The binder covers a largely helical surface of the probable GTP-binding protein EngB from Alkaliphilus oremlandii. One helical stretch of this surface is rich in lysine and glutamate, and another presents methionine and aromatic side chains. The 93-residue minibinder meets them with its first two helices and the connecting loop.

Target sequence: MKVISSEIVISAVAPKQYPENGLPEIALAGRSNVGKSSTVNTILKRRKLARVSASPGKTRTINFYIVNNEFHIVDLPGYGYAKVSKGEKETWGKMMETYLSSRKNLYEVILLVDIRHEPTADDKMMYDWIKHYGYGSIVIATKSDKISRGAYQKHFKMIREKLGMSPEDKIIPISSLKREGIDKLWHSIEEIFIANNLPITIEEAEEY

Starting binder: SEEEKRAIERALRLLEFLYESRKKLEIWMLKYIVEGIANMLKFVGDEELEKITLEYLEKAKKKKSDEEKRKVLVKYYKKMKPLVEKRVKEVEQ

Here is the predicted structure of the unmutated complex.
Amino acid sequence: MKVISSEIVISAVAPKQYPENGLPEIALAGRSNVGKSSTVNTILKRRKLARVSASPGKTRTINFYIVNNEFHIVDLPGYGYAKVSKGEKETWGKMMETYLSSRKNLYEVILLVDIRHEPTADDKMMYDWIKHYGYGSIVIATKSDKISRGAYQKHFKMIREKLGMSPEDKIIPISSLKREGIDKLWHSIEEIFIANNLPITIEEAEEY
Amino acid sequence: SEEEKRAIERALRLLEFLYESRKKLEIWMLKYIVEGIANMLKFVGDEELEKITLEYLEKAKKKKSDEEKRKVLVKYYKKMKPLVEKRVKEVEQ
């Protein structure tokens, strides 16, 4: 994918704020601090388009980024805060359920997990949820620079087993720090666009 | 339509998720799974099944304990599964 332009459209807290342009959506889900915002910035060739926060428990939004004026990357609110009120959990759950159940132009939800660690119970719950909506063919293993390449297959096996991944589903290691794995991620997203006959311009980027 | 077909198939998958997760997930999560089913049924225009879904959500809300709420949602699953399976078969034509 050659990213010519990328801009934030809106940080939505309610469905009335969701873009109504009918453009295809690819969403990202993951625990707070998994590196999701850094991944968005890296794949969109921006430094600070998606805010990277070290402060869990902030007001949660769904962030819509338009890419090449042809599709959205959607950054879903993070989960798995150590202490959250019952009301905060319900707000997060309502936002997630409303988005997943209402977006007709949503084609994939990609779960991000940290390559170094066993997926948590919250990751398993989130994975199962997106699978039952018919998504979850791609998992991103973030922070891949923190382990040796020789260890990748061991960590992939652990992730597959904990999540209960189908053999045909992909794990893509990504390092935002080293800008690695971006082309493989875009190739997988492009396969989804092609399989759905979407009018998306697909060109090879020279570098990320 | 293909969109309606996908929505009713998704409703069936969400029913299965509800049952598989009935003891593992908190009630607020099970509630939102059922609300997702209601939204799929609304999208396909199945007012009867949507009404049943909303009635069971209300029944569960009135229970005092999480255990009682879970029992209501299991009864919902048992009632709805064969009805939604029938709708899936109908849209496969």

All structures and outcomes here are computed; none comes from an assay. Each variant is compared with the baseline, the best design so far, and its changes are discarded unless stated otherwise.

The first variant is Arg13Lys/Trp28Lys. Binder Arg13, in helix 1, lies against target His132 and hydrogen-bonds to its backbone, while Trp28, in helix 2, covers target Lys89, Glu90, Trp92 and Gly93. Where these changes are made, predicted affinity falls. Lys13 has a backbone hydrogen bond to His132, but Lys28 reaches only Glu90, and binder Met29 leaves target Met125. Losing the broad indole ring may contribute.

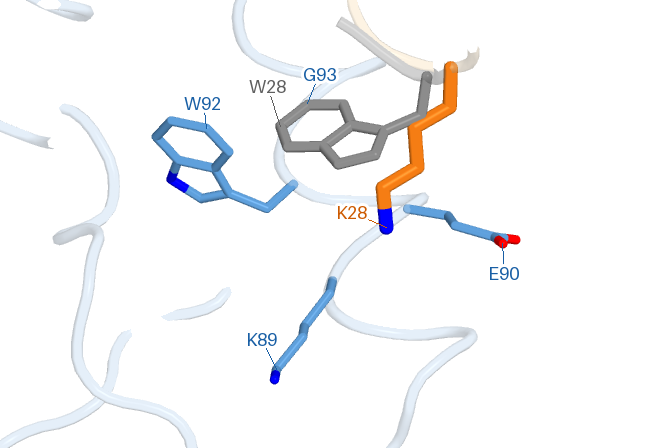
Trp28Lys, with the old side chain gray, the new one orange, and target Lys89, Glu90, Trp92 and Gly93 blue. Only one of the repeated predictions is pictured each time, with dashes for its possible hydrogen bonds; the text follows the consensus of the predictions, so the two can differ.

Arg13Lys alone replaces the same arginine beside target His132. Calculations indicate that it strongly disfavors complex formation, and no reliable pose emerges. Lysine may be a poor substitute for the flat guanidinium group, although the contacts do not explain why the double change costs less.

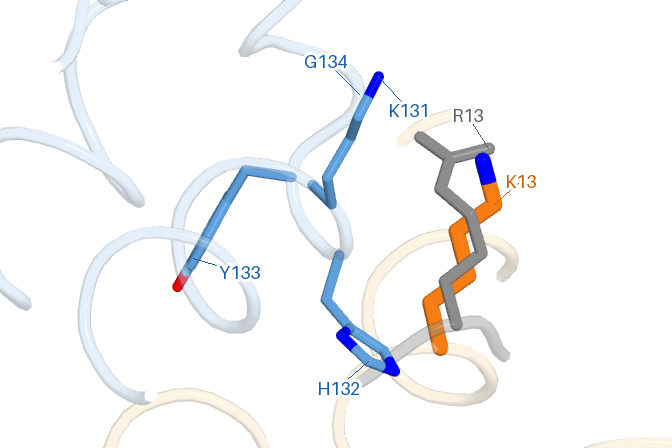
Arg13Lys near target Lys131, His132, Tyr133 and Gly134.

Tyr32Asp replaces a helix 2 ring that rests on target Glu90, Gly93, Lys94 and Glu97 and hydrogen-bonds to the Glu90 backbone. Modelled recognition of the target is essentially intact, and the baseline stands. Asp32 touches only Glu97; binder Arg10 gains packing against target Tyr135, and binder Trp28 loses target Trp92. The tyrosine apparently adds little net benefit.

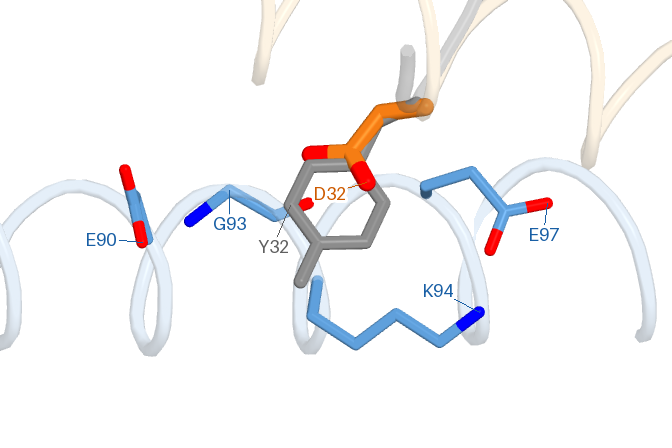
Tyr32Asp beside target Glu90, Gly93, Lys94 and Glu97.

Tyr32Asn/Gly36Trp changes that tyrosine and the glycine one turn along, whose backbone hydrogen-bonds to target Glu97. The computed binding call is a large loss. The binder cannot be placed with confidence, but tryptophan plausibly crowds a spot where glycine allows close approach.

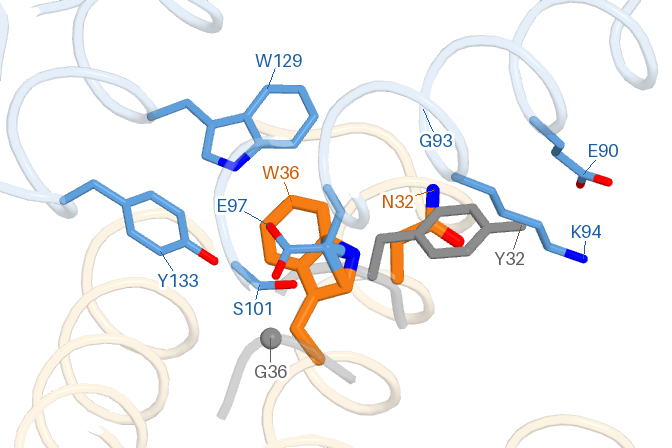
Tyr32Asn/Gly36Trp with target residues including Glu97, Ser101, Trp129 and Tyr133.

In Glu26Gln/Phe43Asp, the original loop glutamate forms a salt bridge with target Lys89, and the helix 2 phenylalanine leans on target Lys104. With both replaced, expected affinity drops. The new contacts are uncertain, and the cost could come from the lost charge pair, the lost ring or both.

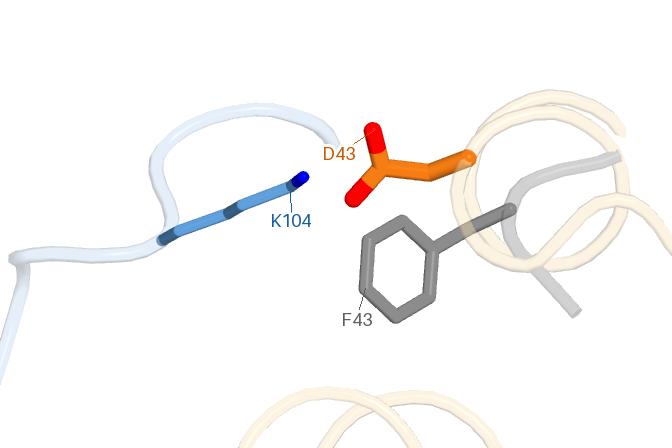
Phe43Asp next to target Lys104.

Phe43Tyr adds a hydroxyl to the ring that meets target Lys104. Calculations indicate that this probably disfavors complex formation. Tyr43 keeps the contact, and binder Arg6 and Arg10 gain contacts with target Leu106 and Tyr135, respectively. However, binder Arg13 loses its hydrogen bond, Trp28 leaves target Trp92, and Met29 leaves target Met125, suggesting a less favorable seating.

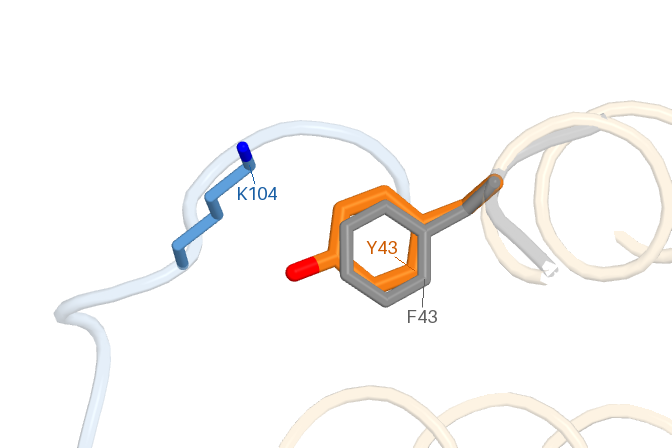
Phe43Tyr next to target Lys104.

Glu20Gln neutralizes a helix 1 residue that hydrogen-bonds to target His132. In this variant, predicted recognition is poorer. No dependable geometry results, though the carboxylate may suit the histidine better than an amide does.

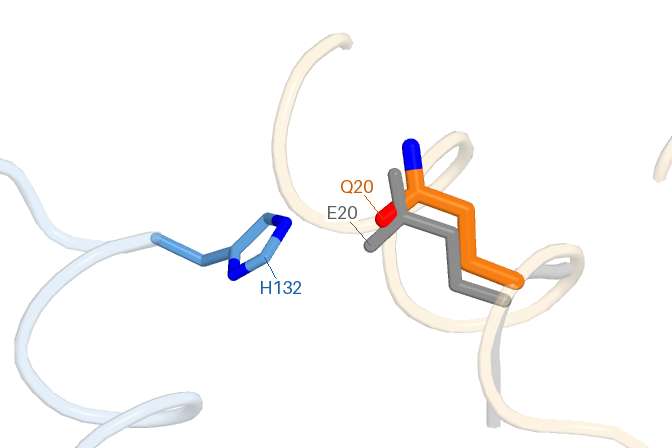
Glu20Gln beside target His132.

Leu14Val/Gly36Asn shortens a helix 1 leucine that touches target Tyr133 and adds a side chain opposite target Glu97. The modelled binding call is a loss. With the pose unresolved, thinner hydrophobic packing and crowding at position 36 both remain possible causes.

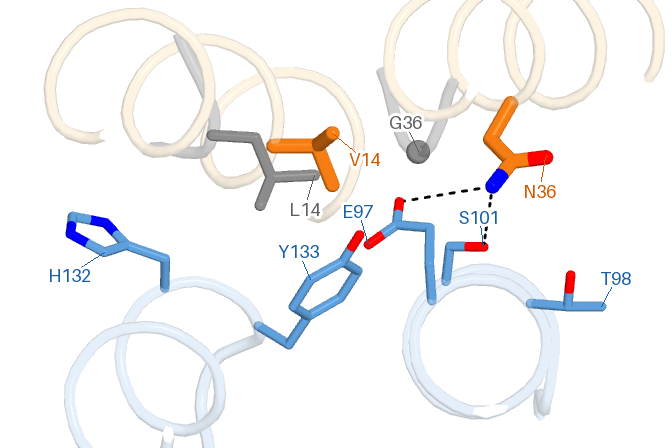
Leu14Val/Gly36Asn with target Glu97, Thr98, Ser101, His132 and Tyr133.

Tyr32Asn/Gly36Gln puts amides at two positions that both contact target Glu97. Where these changes are made, predicted affinity falls steeply. The arrangement is uncertain, but since position 32 tolerates aspartate, which resembles asparagine in size, suspicion falls mainly on replacing the glycine.

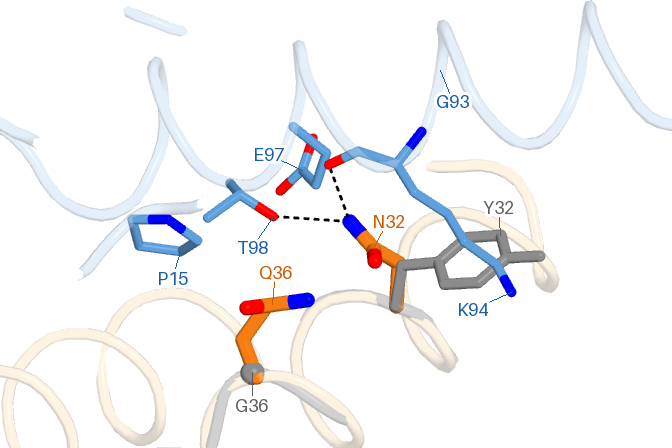
Tyr32Asn/Gly36Gln, with the old binder overlaid on the new pose, near target Pro15, Gly93, Lys94, Glu97 and Thr98.

Arg10Leu removes a helix 1 arginine that lies on target Tyr133 and hydrogen-bonds to that residue's backbone and to target Tyr135. Calculations indicate that the change strongly disfavors complex formation. They yield no trustworthy pose, but a leucine side chain can make neither hydrogen bond, which likely accounts for the loss.

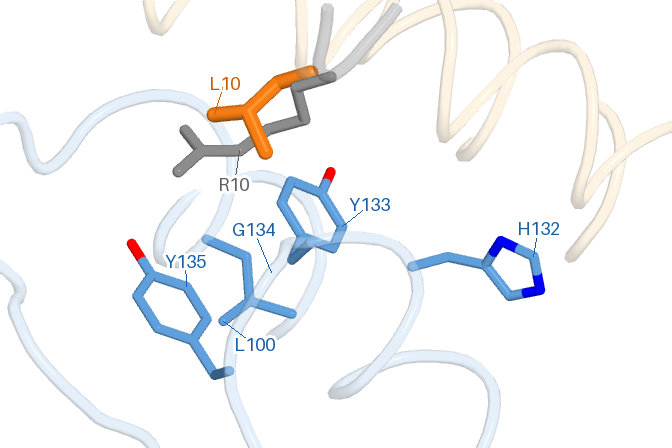
Arg10Leu among target Leu100, His132, Tyr133, Gly134 and Tyr135.

Gly36Asn alone alters the glycine whose backbone bonds to target Glu97. Modelled recognition is far poorer, and the binder's placement is unclear. Every variant with a side chain here fares badly, consistent with a lack of room. Why the loss is milder alongside Leu14Val remains unexplained.

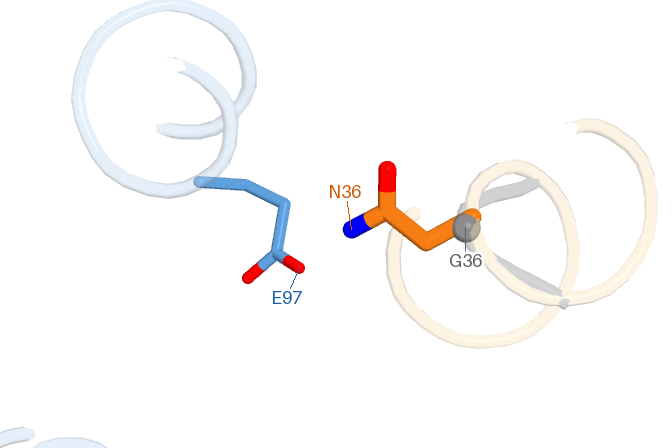
Gly36Asn near target Glu97, with the old binder superimposed on the new pose.

Trp28Val exchanges the indole spanning target Lys89, Glu90, Trp92 and Gly93 for a small branched group. The computed binding call is a large loss. New contacts cannot be assigned reliably, but valine is presumably too short to cover this patch despite being hydrophobic.

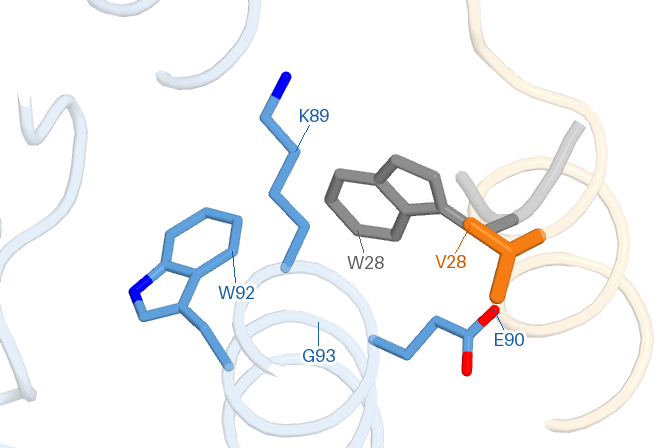
Trp28Val facing target Lys89, Glu90, Trp92 and Gly93.

Met29Trp enlarges a helix 2 residue seated against target Met125 and Trp129. Predicted affinity is roughly preserved, and the baseline stays. Trp29 touches target Trp92 and Trp129, binder Phe17 and Lys24 pick up Met125, and binder Arg10 gains packing against target Tyr135. These gains may be offset as binder Arg13 and Tyr32 lose their hydrogen bonds and Trp28 loses Trp92.

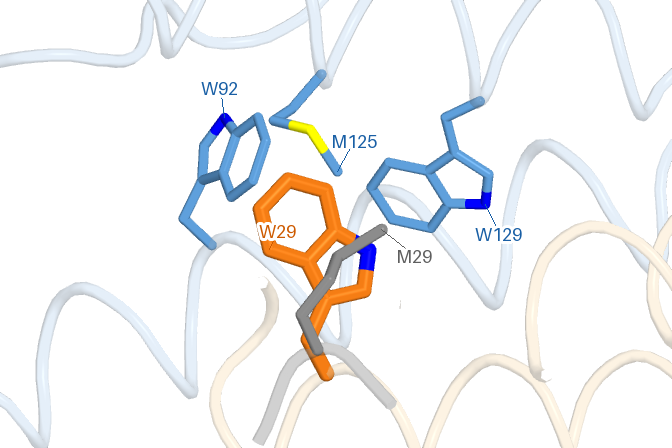
Met29Trp among target Trp92, Met125 and Trp129.

Tyr32Arg puts a positive charge in place of the ring lying across target Glu90, Gly93, Lys94 and Glu97. Calculations indicate that this disfavors complex formation. The pose is poorly defined; repulsion from Lys94 or the cost of ordering a long side chain may outweigh attraction to the glutamates.

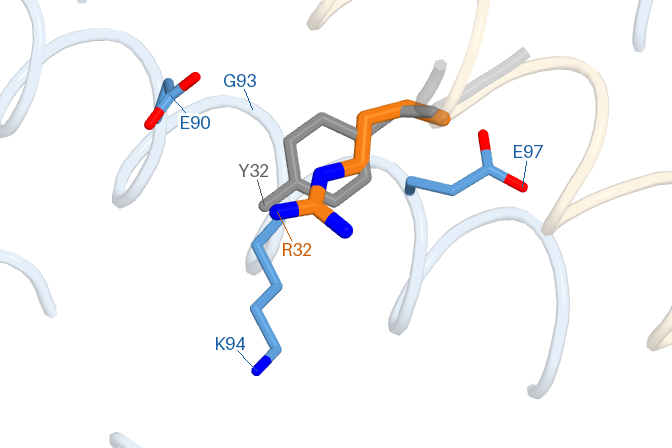
Tyr32Arg beside target Glu90, Gly93, Lys94 and Glu97.

Met29Phe/Asn39Asp changes the methionine on target Met125 and Trp129 together with a helix 2 asparagine that touches and hydrogen-bonds to target Ser101. Predicted recognition is far better, and this variant becomes the baseline. Phe29 keeps both partners, and its rigid ring may fit them better than flexible methionine or bulkier tryptophan. Asp39 still touches Ser101 but loses the hydrogen bond and sits near the like charge of target Glu97. Neither change is tested alone, so the gain belongs to the pair.

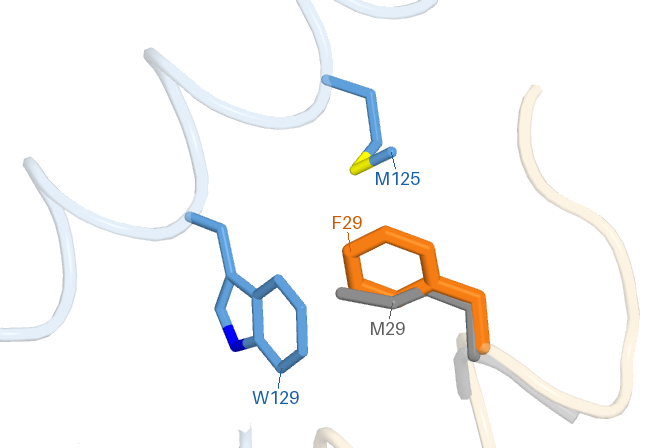
Met29Phe against target Met125 and Trp129.

Phe17Trp, made on this new baseline, enlarges the helix 1 ring that meets target Asp128, Trp129 and His132. The computed binding call is a gain, and the change is carried forward. Trp17 has the same partners and perhaps covers them more fully. That would have to outweigh the contacts lost by binder Leu14 and Glu20 with His132, and by binder Trp28 with target Glu90.

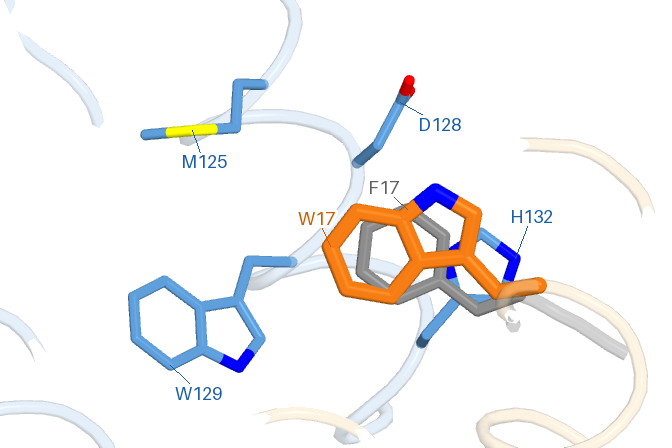
Phe17Trp with target Met125, Asp128, Trp129 and His132.

Tyr32Ile replaces the tyrosine that bonds to the target Glu90 backbone and lies over Glu90, Gly93, Lys94 and Glu97. Where this change is made, predicted affinity climbs, and it joins the baseline. Ile32 gives up Glu90, keeps the other partners and reaches target Trp129, while binder Trp28 regains Glu90. A compact nonpolar group likely extends the hydrophobic cluster that binder Trp17 and Phe29 form around Trp129.

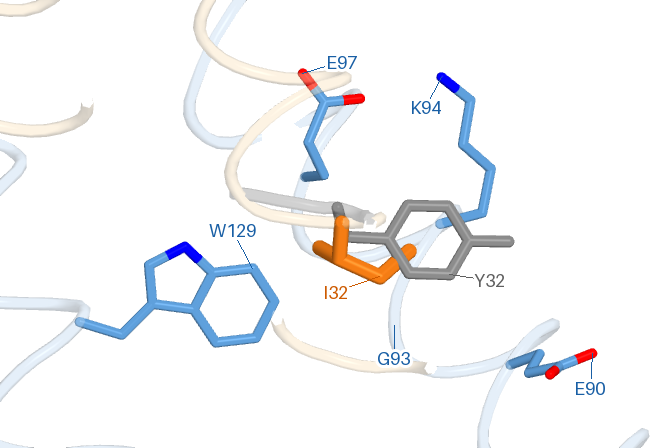
Tyr32Ile among target Glu90, Gly93, Lys94, Glu97 and Trp129.

The best design overall carries Phe17Trp/Met29Phe/Tyr32Ile/Asn39Asp. It is predicted to bind far better than the starting design, and its interface is modelled with confidence.

Final binder: SEEEKRAIERALRLLEWLYESRKKLEIWFLKIIVEGIADMLKFVGDEELEKITLEYLEKAKKKKSDEEKRKVLVKYYKKMKPLVEKRVKEVEQ

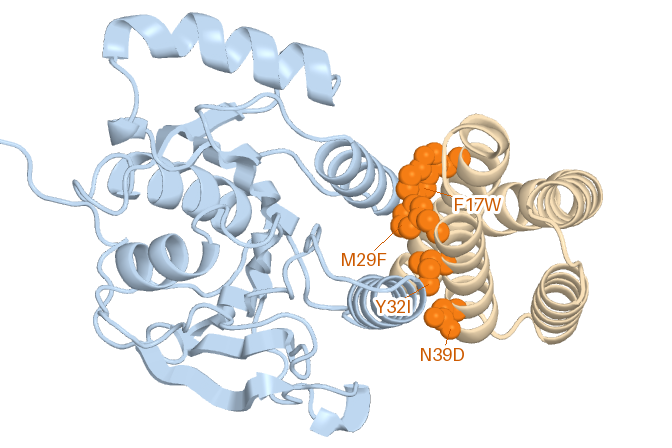
The final complex, with the target pale blue, the binder pale orange and the side chains that differ from the start as orange spheres.

Against EngB, the predictions favor a binder that surrounds target Trp129 with hydrophobic side chains: tryptophan at 17, isoleucine at 32 and phenylalanine at 29, the last supported only together with aspartate at 39. They also favor keeping binder Arg10 and Arg13 for hydrogen bonds to the target backbone at Tyr133 and His132, a broad tryptophan at 28, and glycine at 36 opposite target Glu97. In the final model, binder Glu35 and Asp39 form salt bridges with target Lys94, and binder Glu3 with target Lys104, though their individual value is untested.

The modelled results argue against adding a side chain at binder position 36, shrinking Trp28, replacing either arginine, or placing arginine at 32. Neutralizing Glu20 is unfavorable in the starting design, and phenylalanine is probably preferable to tyrosine at 43. Extra bulk appears to help only where it fits, since tryptophan improves predicted binding at 17 but leaves it about the same at 29.